The binder covers a surface of a DUF4240 domain-containing protein from Pseudomonadota, where helices and loops present aromatic rings among many acidic side chains. It is an 80-residue minibinder that meets this surface mainly through its second and fourth helices. All the structures described here, and every gain or loss of affinity, are computational estimates rather than measurements.

The target sequence: MPTAFELWKAELLIVGNIVQDDDSATPPDDAHRRFQRYCAMLDALTGTEGAQYALAIFQSVQAEHDYGAYQTANRAAWRFGESVYCGALLHELPRLIASLPDWAGDFLVGIASGAGTPNASTIACFNALLAAAPPAEQALITAFIAQQEDDGWFEHCPGMLGNP

The starting binder: MSERFPGESEEEQRRRIEEFRALLRAMPGNPEINKKLYEDADLIDALVEKYGPMDPSDLSPEEYIFYMRILRERKKLRKQ

Predicted starting complex, target first:
């Protein structure tokens, strides 16, 4: 029998594949119900459920346009604490960089924006975990961060990420 | 810190920033407004002009990520 987590994750991945506005195959009422269900499932999380839930949240980020849904996802992931958040994000960054680089960049901006605030410890947490990552993943993620800086996305928080 | 507009008091600046934060929190719950923001670079320009460029220290991480998403979509639309 599937566990409660396995059932929950299977549904999250289905509803987290947000219906795009040019999708003529999905009825609008079904698209709306899926969007609302995704947000409701995430809002029910308290951050005590276990690290596998945070990982599944990042795995559910699958669509180019989210219409706001992935802000709900990010809020839910933060409830698990900075260590779990950074670990889950790092695990999924290679996939996000390859297929959804704007989302990869946005999640990294969220961490970097903690510079000079009470959330600055999250930056140190991310950098420590990145420094411990396998060399190929470390190189990939560091190069992506450098590209995001070159494009101006870290203009208010330059040099904070990728400096182990 | 976000820049204060010419002649703006500290209290007026605080209200302007909080008004924009309220919009940034409200828009994710409305997919049709989100769609317009992702597809209409002129709307994004009007919002930034009205409320000013935002500094991450004035926003929660969640609010700032949404703001940066809007700016990324605007940049993509302008490159076409």
């Amino acid at each position: 029998m599937p566990t409660a987590f396995e059932l929950w994750k299977a549904e999250l991945l289905i509803v987290g594949n947000i219906v795009q506005d040019d999708d003529s195959a999905t009825p609008p009422d079904d698209a709306h119900r899926r969007f609302q269900r995704y947000c409701a499932m995430l809002d029910a999380l308290t951050g005590t459920e276990g690290a596998q839930y945070a990982l599944a949240i990042f795995q559910s980020v699958q669509a180019e346009h989210d219409y706001g849904a992935y802000q709900t996802a990010n809020r839910a992931a933060w409830r698990f604490g900075e260590s779990v958040y950074c670990g889950a994000l790092l695990h999924e960054l290679p996939r996000l960089i390859a297929s959804l680089p704007d989302w990869a960049g946005d999640f990294l901006v969220g961490i970097a924006s903690g510079a000079g605030t009470p959330n600055a410890s999250t930056i140190a947490c991310f950098n420590a975990l990145l420094a411990a990552a396998p060399p190929a993943e470390q190189a990939l993620i560091t190069a992506f961060i450098a590209q995001q800086e070159d494009d101006g996305w870290f203009e208010h928080c330059p040099g904070m990420l990728g400096n182990p | 810190m976000s820049e204060r507009f010419p002649g703006e008091s500290e209290e007026e600046q605080r209200r302007r920033i909080e008004e924009f934060r309220a919009l940034l929190r409200a828009m994710p719950g409305n997919p049709e407004i989100n769609k317009k923001l992702y597809e209409d670079a002129d709307l994004i320009d009007a919002l930034v002009e009205k409320y000013g460029p935002m500094d991450p220290s004035d926003l929660s991480p969640e609010e700032y990520i949404f703001y940066m998403r809007i700016l990324r979509e605007r940049k993509k639309l302008r490159k076409q």

At the outset, the binder's helix 2 lies against target F35, Y67 and D21. Helix 4 packs on target V109 and W153 and directs basic side chains toward target E64, D102 and D106. Each step changes the working design, meaning the best one so far, and is judged against it.

The first step is K35→R + R69→E, and predicted affinity declines sharply. Beforehand, binder K35 pairs with target D21, and binder R69 forms salt bridges with target D102 and D106 while packing on W103. The variant has no reliable modelled placement. A carboxylate facing two aspartates is a plausible cause, though the changes are not separated.

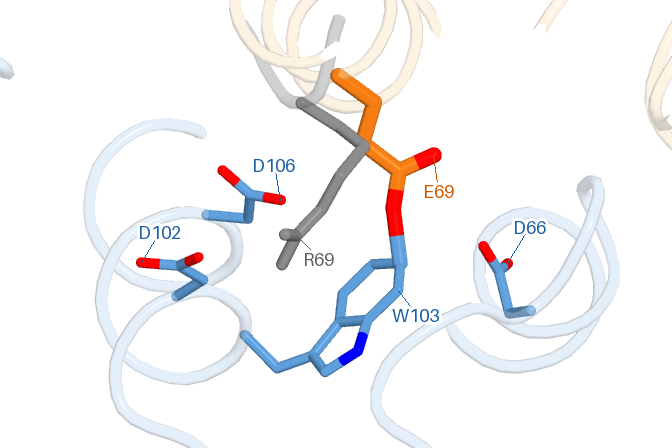
R69→E beside target D102, W103 and D106, with the old side chain gray, the new one orange and target residues blue. Each close-up shows one of several predicted models, with close polar atoms joined by dashes; some don't hold up in repeat predictions, and the text doesn't count them.

With M68→R, the binder is predicted to grip the target better. The methionine in helix 4 packs on target V109 and W153. Arginine keeps both contacts and adds a hydrogen bond to the W153 backbone, so its long stem and polar tip may each contribute. R68 enters the working design.

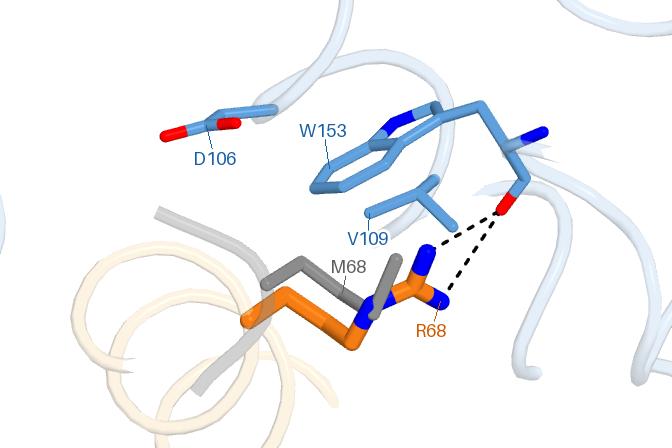
M68→R with target D106, V109 and W153.

The Y38→R variant's computed affinity decreases greatly. In helix 2, the tyrosine packs on target Y67, whereas arginine touches target H65 and forms a salt bridge with D21. The new charge pair apparently cannot replace the aromatic packing, and the tyrosine stays.

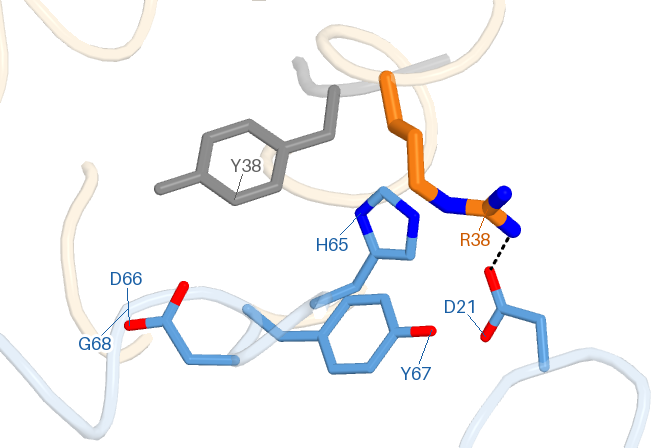
Y38→R among target D21, H65 and Y67.

After N34→K + E62→P, the binder likely binds far more loosely. Lysine in helix 2 packs on target F35 and Y67 but lacks the asparagine's hydrogen bond to the Y67 backbone. Proline in helix 4 keeps the glutamate's contact with target R75 and adds N74. Binder K35 also loses target D21, so lost polar pairing may contribute.

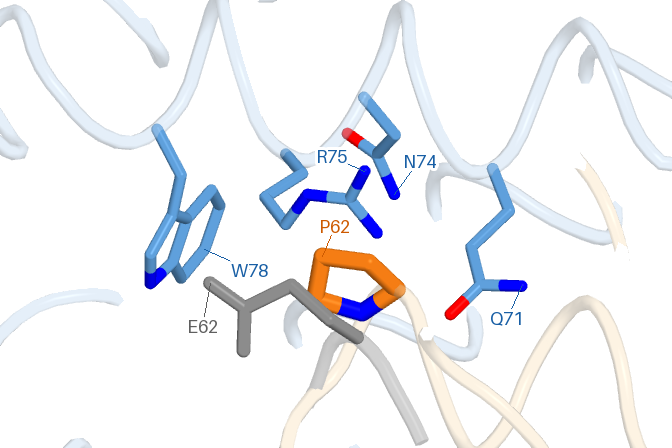
E62→P near target N74 and R75.

All told, the K35→R + R72→Y variant is predicted to bind much more weakly. Binder R72 forms salt bridges with target D102 and D106 and packs on W153. A neutral tyrosine cannot supply that charge, which may explain why no dependable complex emerges, but the replacement of binder K35 beside target D21 could also matter.

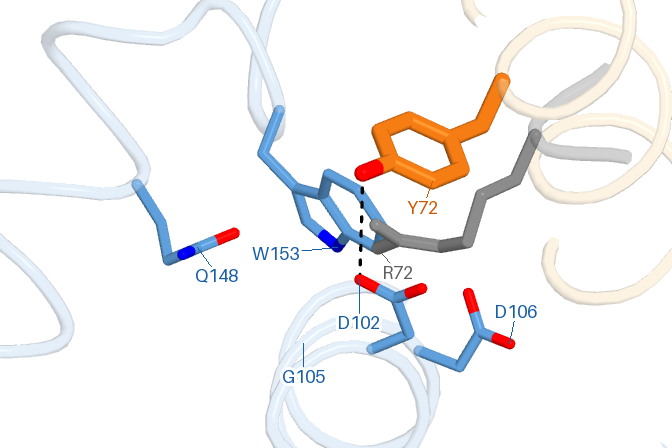
R72→Y with target D102, D106 and W153.

For P28→K + P61→E, the prediction is a steep decline from the working design. The binder's loop proline 28 packs on target G68 and Q71. Lysine keeps G68 and hydrogen-bonds to target T72, but brings its positive charge near target R75. Glutamate, early in helix 4, adds a hydrogen bond to target W78, on which the proline packs. Charge repulsion and lost helix 2 contacts may outweigh the new bonds.

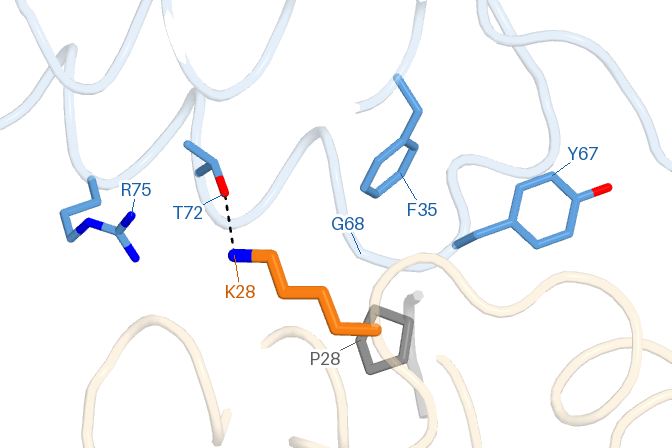
P28→K near target G68, T72 and R75, with the old binder laid onto the new pose.

With I65→K + K76→H, the modelled grip is far worse. Both positions lie in helix 4, where I65 packs on target D106 and G110, and K76 pairs with target E64 and D102. The variant cannot be placed with confidence. Burying a charge in the isoleucine's place could be costly, as could exchanging lysine for a mostly neutral histidine.

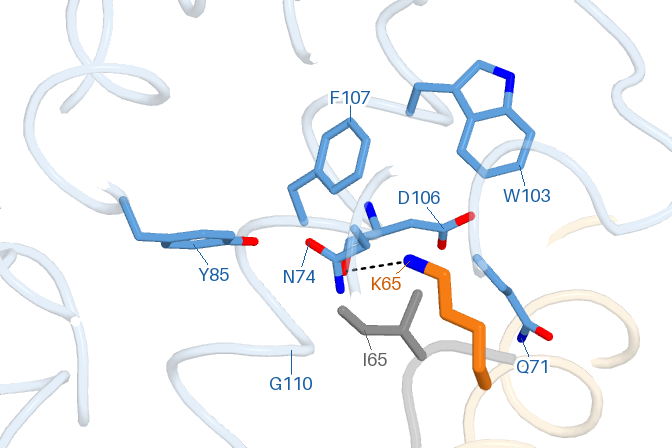
I65→K with target W103, D106 and G110.

The N34→H variant's predicted affinity decreases. Histidine preserves the asparagine's packing and backbone hydrogen bond at target Y67, and adds contact with G68. The local contacts do not explain the decline, although the salt bridge from binder K35 to target D21 disappears.

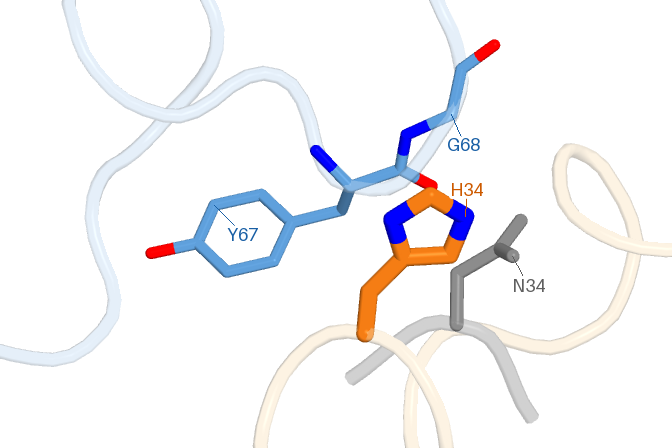
N34→H against target Y67 and G68.

After P31→F + R68→L, the binder likely binds much tighter. In helix 2, proline touches only target F35, while phenylalanine packs among H32, F35 and Y67. In helix 4, leucine gives up the arginine's contacts with target W153 and packs on D106 and V109. Binder G29 and Y38 also gain hydrogen bonds to the target Y67 backbone. Better nonpolar fit is a reasonable reading, though this step cannot divide the credit. Both changes join the working design.

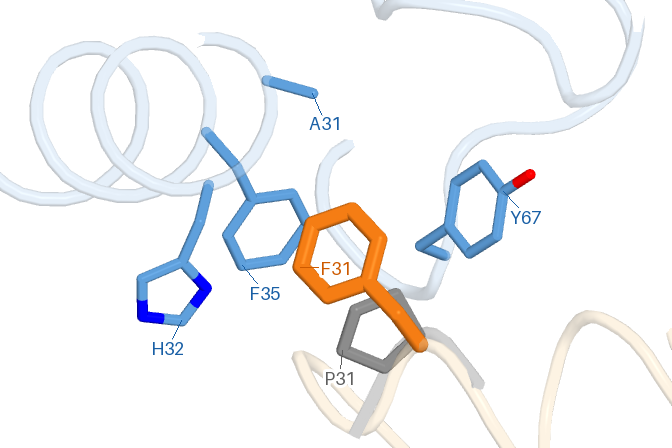
P31→F among target H32, F35 and Y67, with the old binder laid onto the new pose.

All told, reverting with L68→R is expected to make binding far weaker. Arginine packs on target V109 and W153 in place of D106 and V109, without its earlier backbone hydrogen bond. Binder G29 and Y38 lose their bonds to the target Y67 backbone. This isolates position 68: arginine is favored over methionine earlier, but with F31 present the compact leucine seems to seat the binder better.

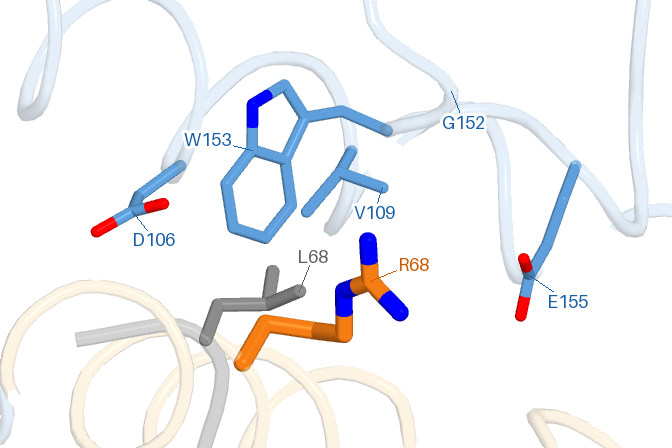
L68→R with target D106, V109 and W153.

P28→M + N34→H brings a predicted decline from the working design. Methionine only grazes target G68, where proline packs on both G68 and Q71. Histidine keeps the asparagine's contact with target Y67 and adds a hydrogen bond to the G68 backbone. Binder G29 loses its backbone bond to target Y67, perhaps reflecting a looser loop, though histidine is also disfavored alone.

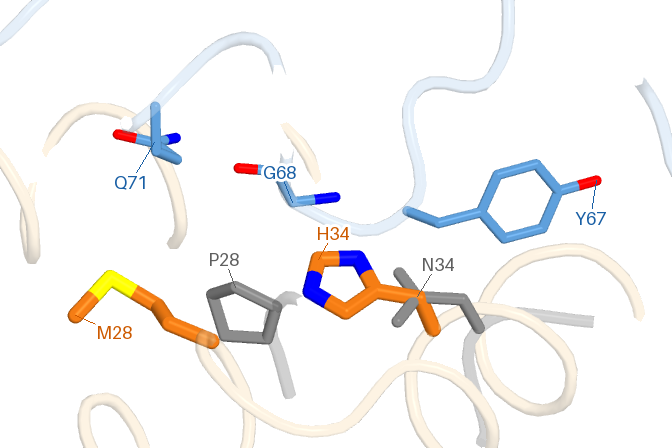
N34→H and P28→M near target Y67, G68 and Q71.

With N34→F + R69→Y, the binder is computed to grip far worse, and no credible arrangement is found. Binder N34 lies against target Y67, where phenylalanine may be too bulky. Binder R69 pairs with target D106 and hydrogen-bonds to the backbones of E64 and D102, a network that tyrosine is unlikely to reproduce.

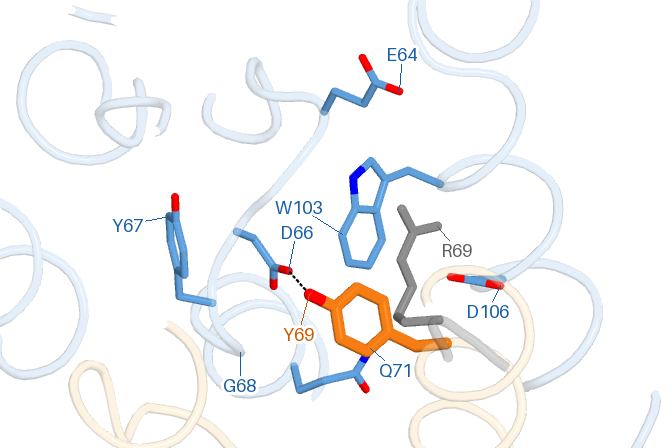
R69→Y with target E64, W103 and D106.

The D55→V + P61→Q variant's predicted affinity falls steeply. Valine, in a binder loop, packs on target H156, which the aspartate only brushes. Binder P61 now has no stable contact, while glutamine hydrogen-bonds to target W78 and the G110 backbone. Binder G29 and Y38, however, lose their bonds to the target Y67 backbone, suggesting that local gains disturb the fit elsewhere.

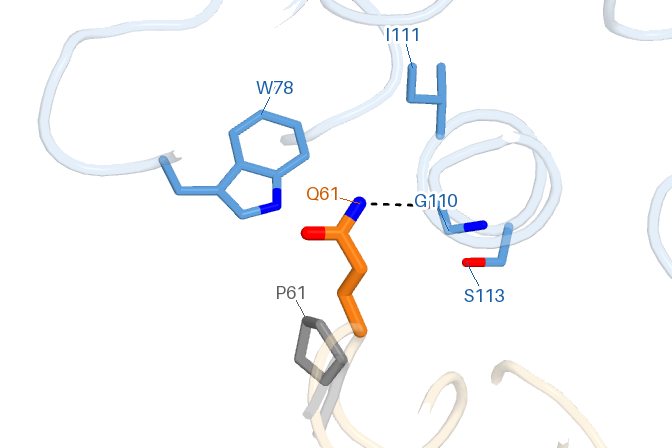
P61→Q beside target W78 and G110.

After P28→M + P61→Q, binding is likely much looser. Glutamine again reaches target W78 and G110, but methionine keeps only a glancing contact with Q71. The same bonds to the target Y67 backbone vanish. Removing two prolines may sacrifice rigidity that holds the binder in shape.

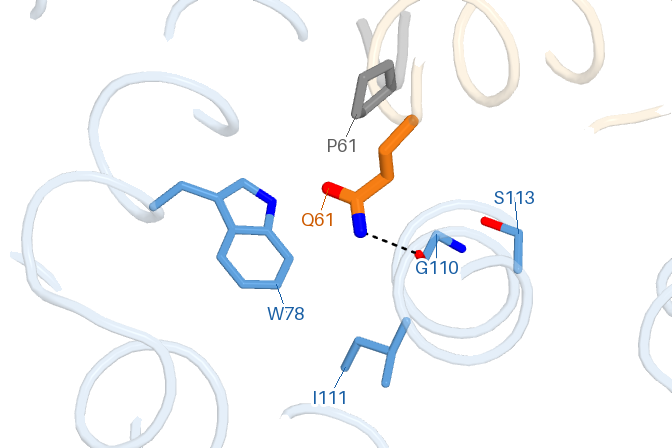
P61→Q with target W78, G110 and S113.

All told, the E73→P variant is predicted to bind far more weakly, with no trustworthy placement. The glutamate hydrogen-bonds to target H65 but sits near the like charge of target E64. Proline removes both interactions and, lacking a backbone NH, probably distorts helix 4 among its charged contacts.

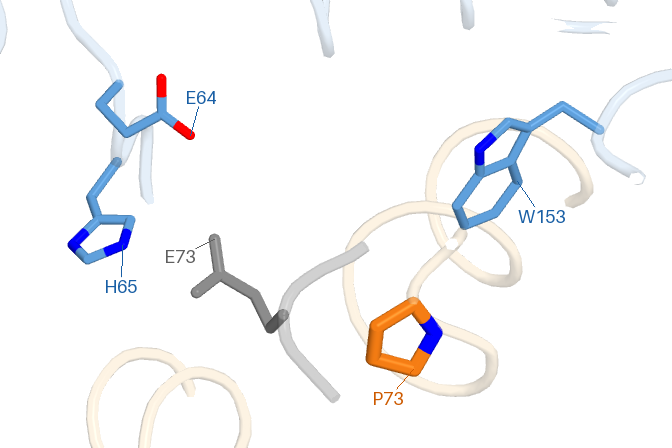
E73→P near target E64 and H65, with the variant laid onto the earlier design's pose.

For Y38→R + P61→Q, the estimate is a large decline. Arginine keeps the tyrosine's packing on target H65 and Y67 and adds a salt bridge with D21 and a hydrogen bond to H65, but lacks the bond to the Y67 backbone. Glutamine contacts target G110. The result echoes that of Y38→R alone, so the glutamine's share is uncertain.

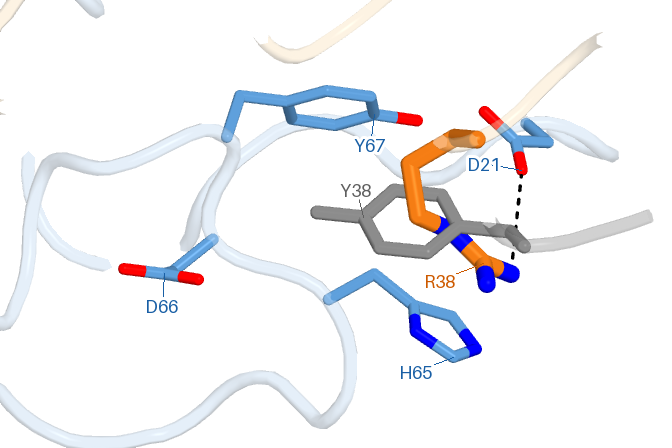
Y38→R with target D21, H65 and Y67.

With P56→L, the predicted grip is much worse. This loop proline packs on target S113 and H156, and leucine retains only S113. In helix 4, binder L71 loses target W153, and binder K75 trades its salt bridge with target D151 for packing on W153. The proline may help position the helix that follows it.

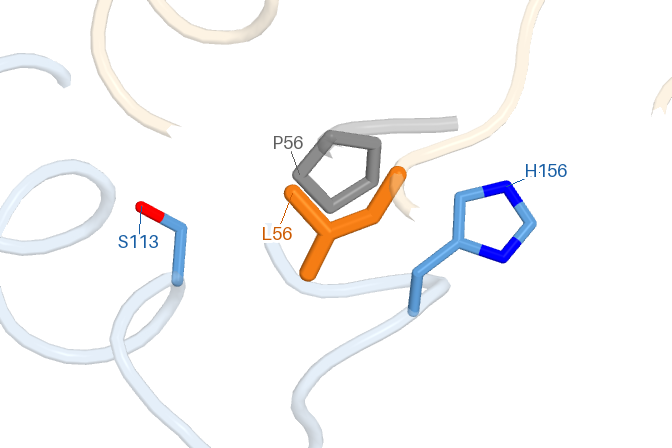
P56→L against target S113 and H156.

The P28→M + L68→R variant's computed affinity decreases greatly. Methionine makes no lasting contact in place of the proline's packing on target G68 and Q71. Arginine again exchanges target D106 for W153, and binder G29 loses its backbone bond to target Y67. The result agrees with that of L68→R alone.

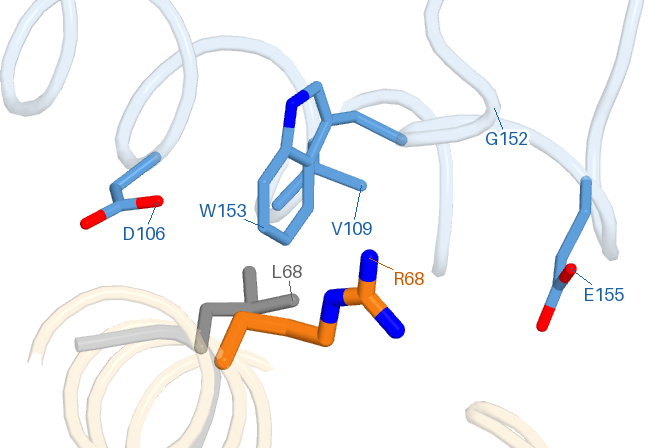
L68→R among target D106, V109 and W153.

The best design overall comes from the P31→F + R68→L step. It differs from the start by P31→F + M68→L and is predicted to bind far more strongly, with a confidently modelled interface.

Its sequence: MSERFPGESEEEQRRRIEEFRALLRAMPGNFEINKKLYEDADLIDALVEKYGPMDPSDLSPEEYIFYLRILRERKKLRKQ

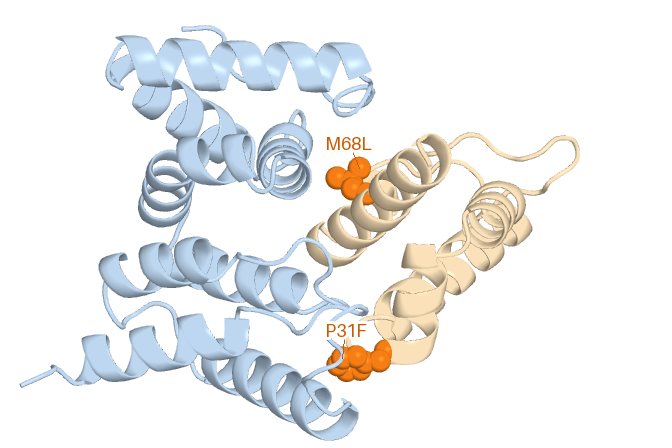
The final complex, with the target pale blue, the binder pale orange and the side chains that differ from the start as orange spheres.

Against this target, the predictions favor close packing around target Y67 and V109, flanked by complementary charge. Binder position 68 favors leucine against target D106 and V109, in company with phenylalanine at 31 among target H32, F35 and Y67, though the phenylalanine is never tested alone. Binder position 38 favors tyrosine over arginine, 34 asparagine over histidine, and 56 proline over leucine.

Evidence from paired changes is less direct, but it supports keeping binder R69, R72 and K76 opposite the acidic patch of target E64, D102 and D106. It likewise supports binder K35 near target D21, E62 beside target R75, a nonpolar residue at 65, and prolines at 28 and 61. The models argue against an acid facing the acidic patch, a proline at binder position 73 within helix 4, and new polar contacts that come at the expense of those with the target Y67 backbone.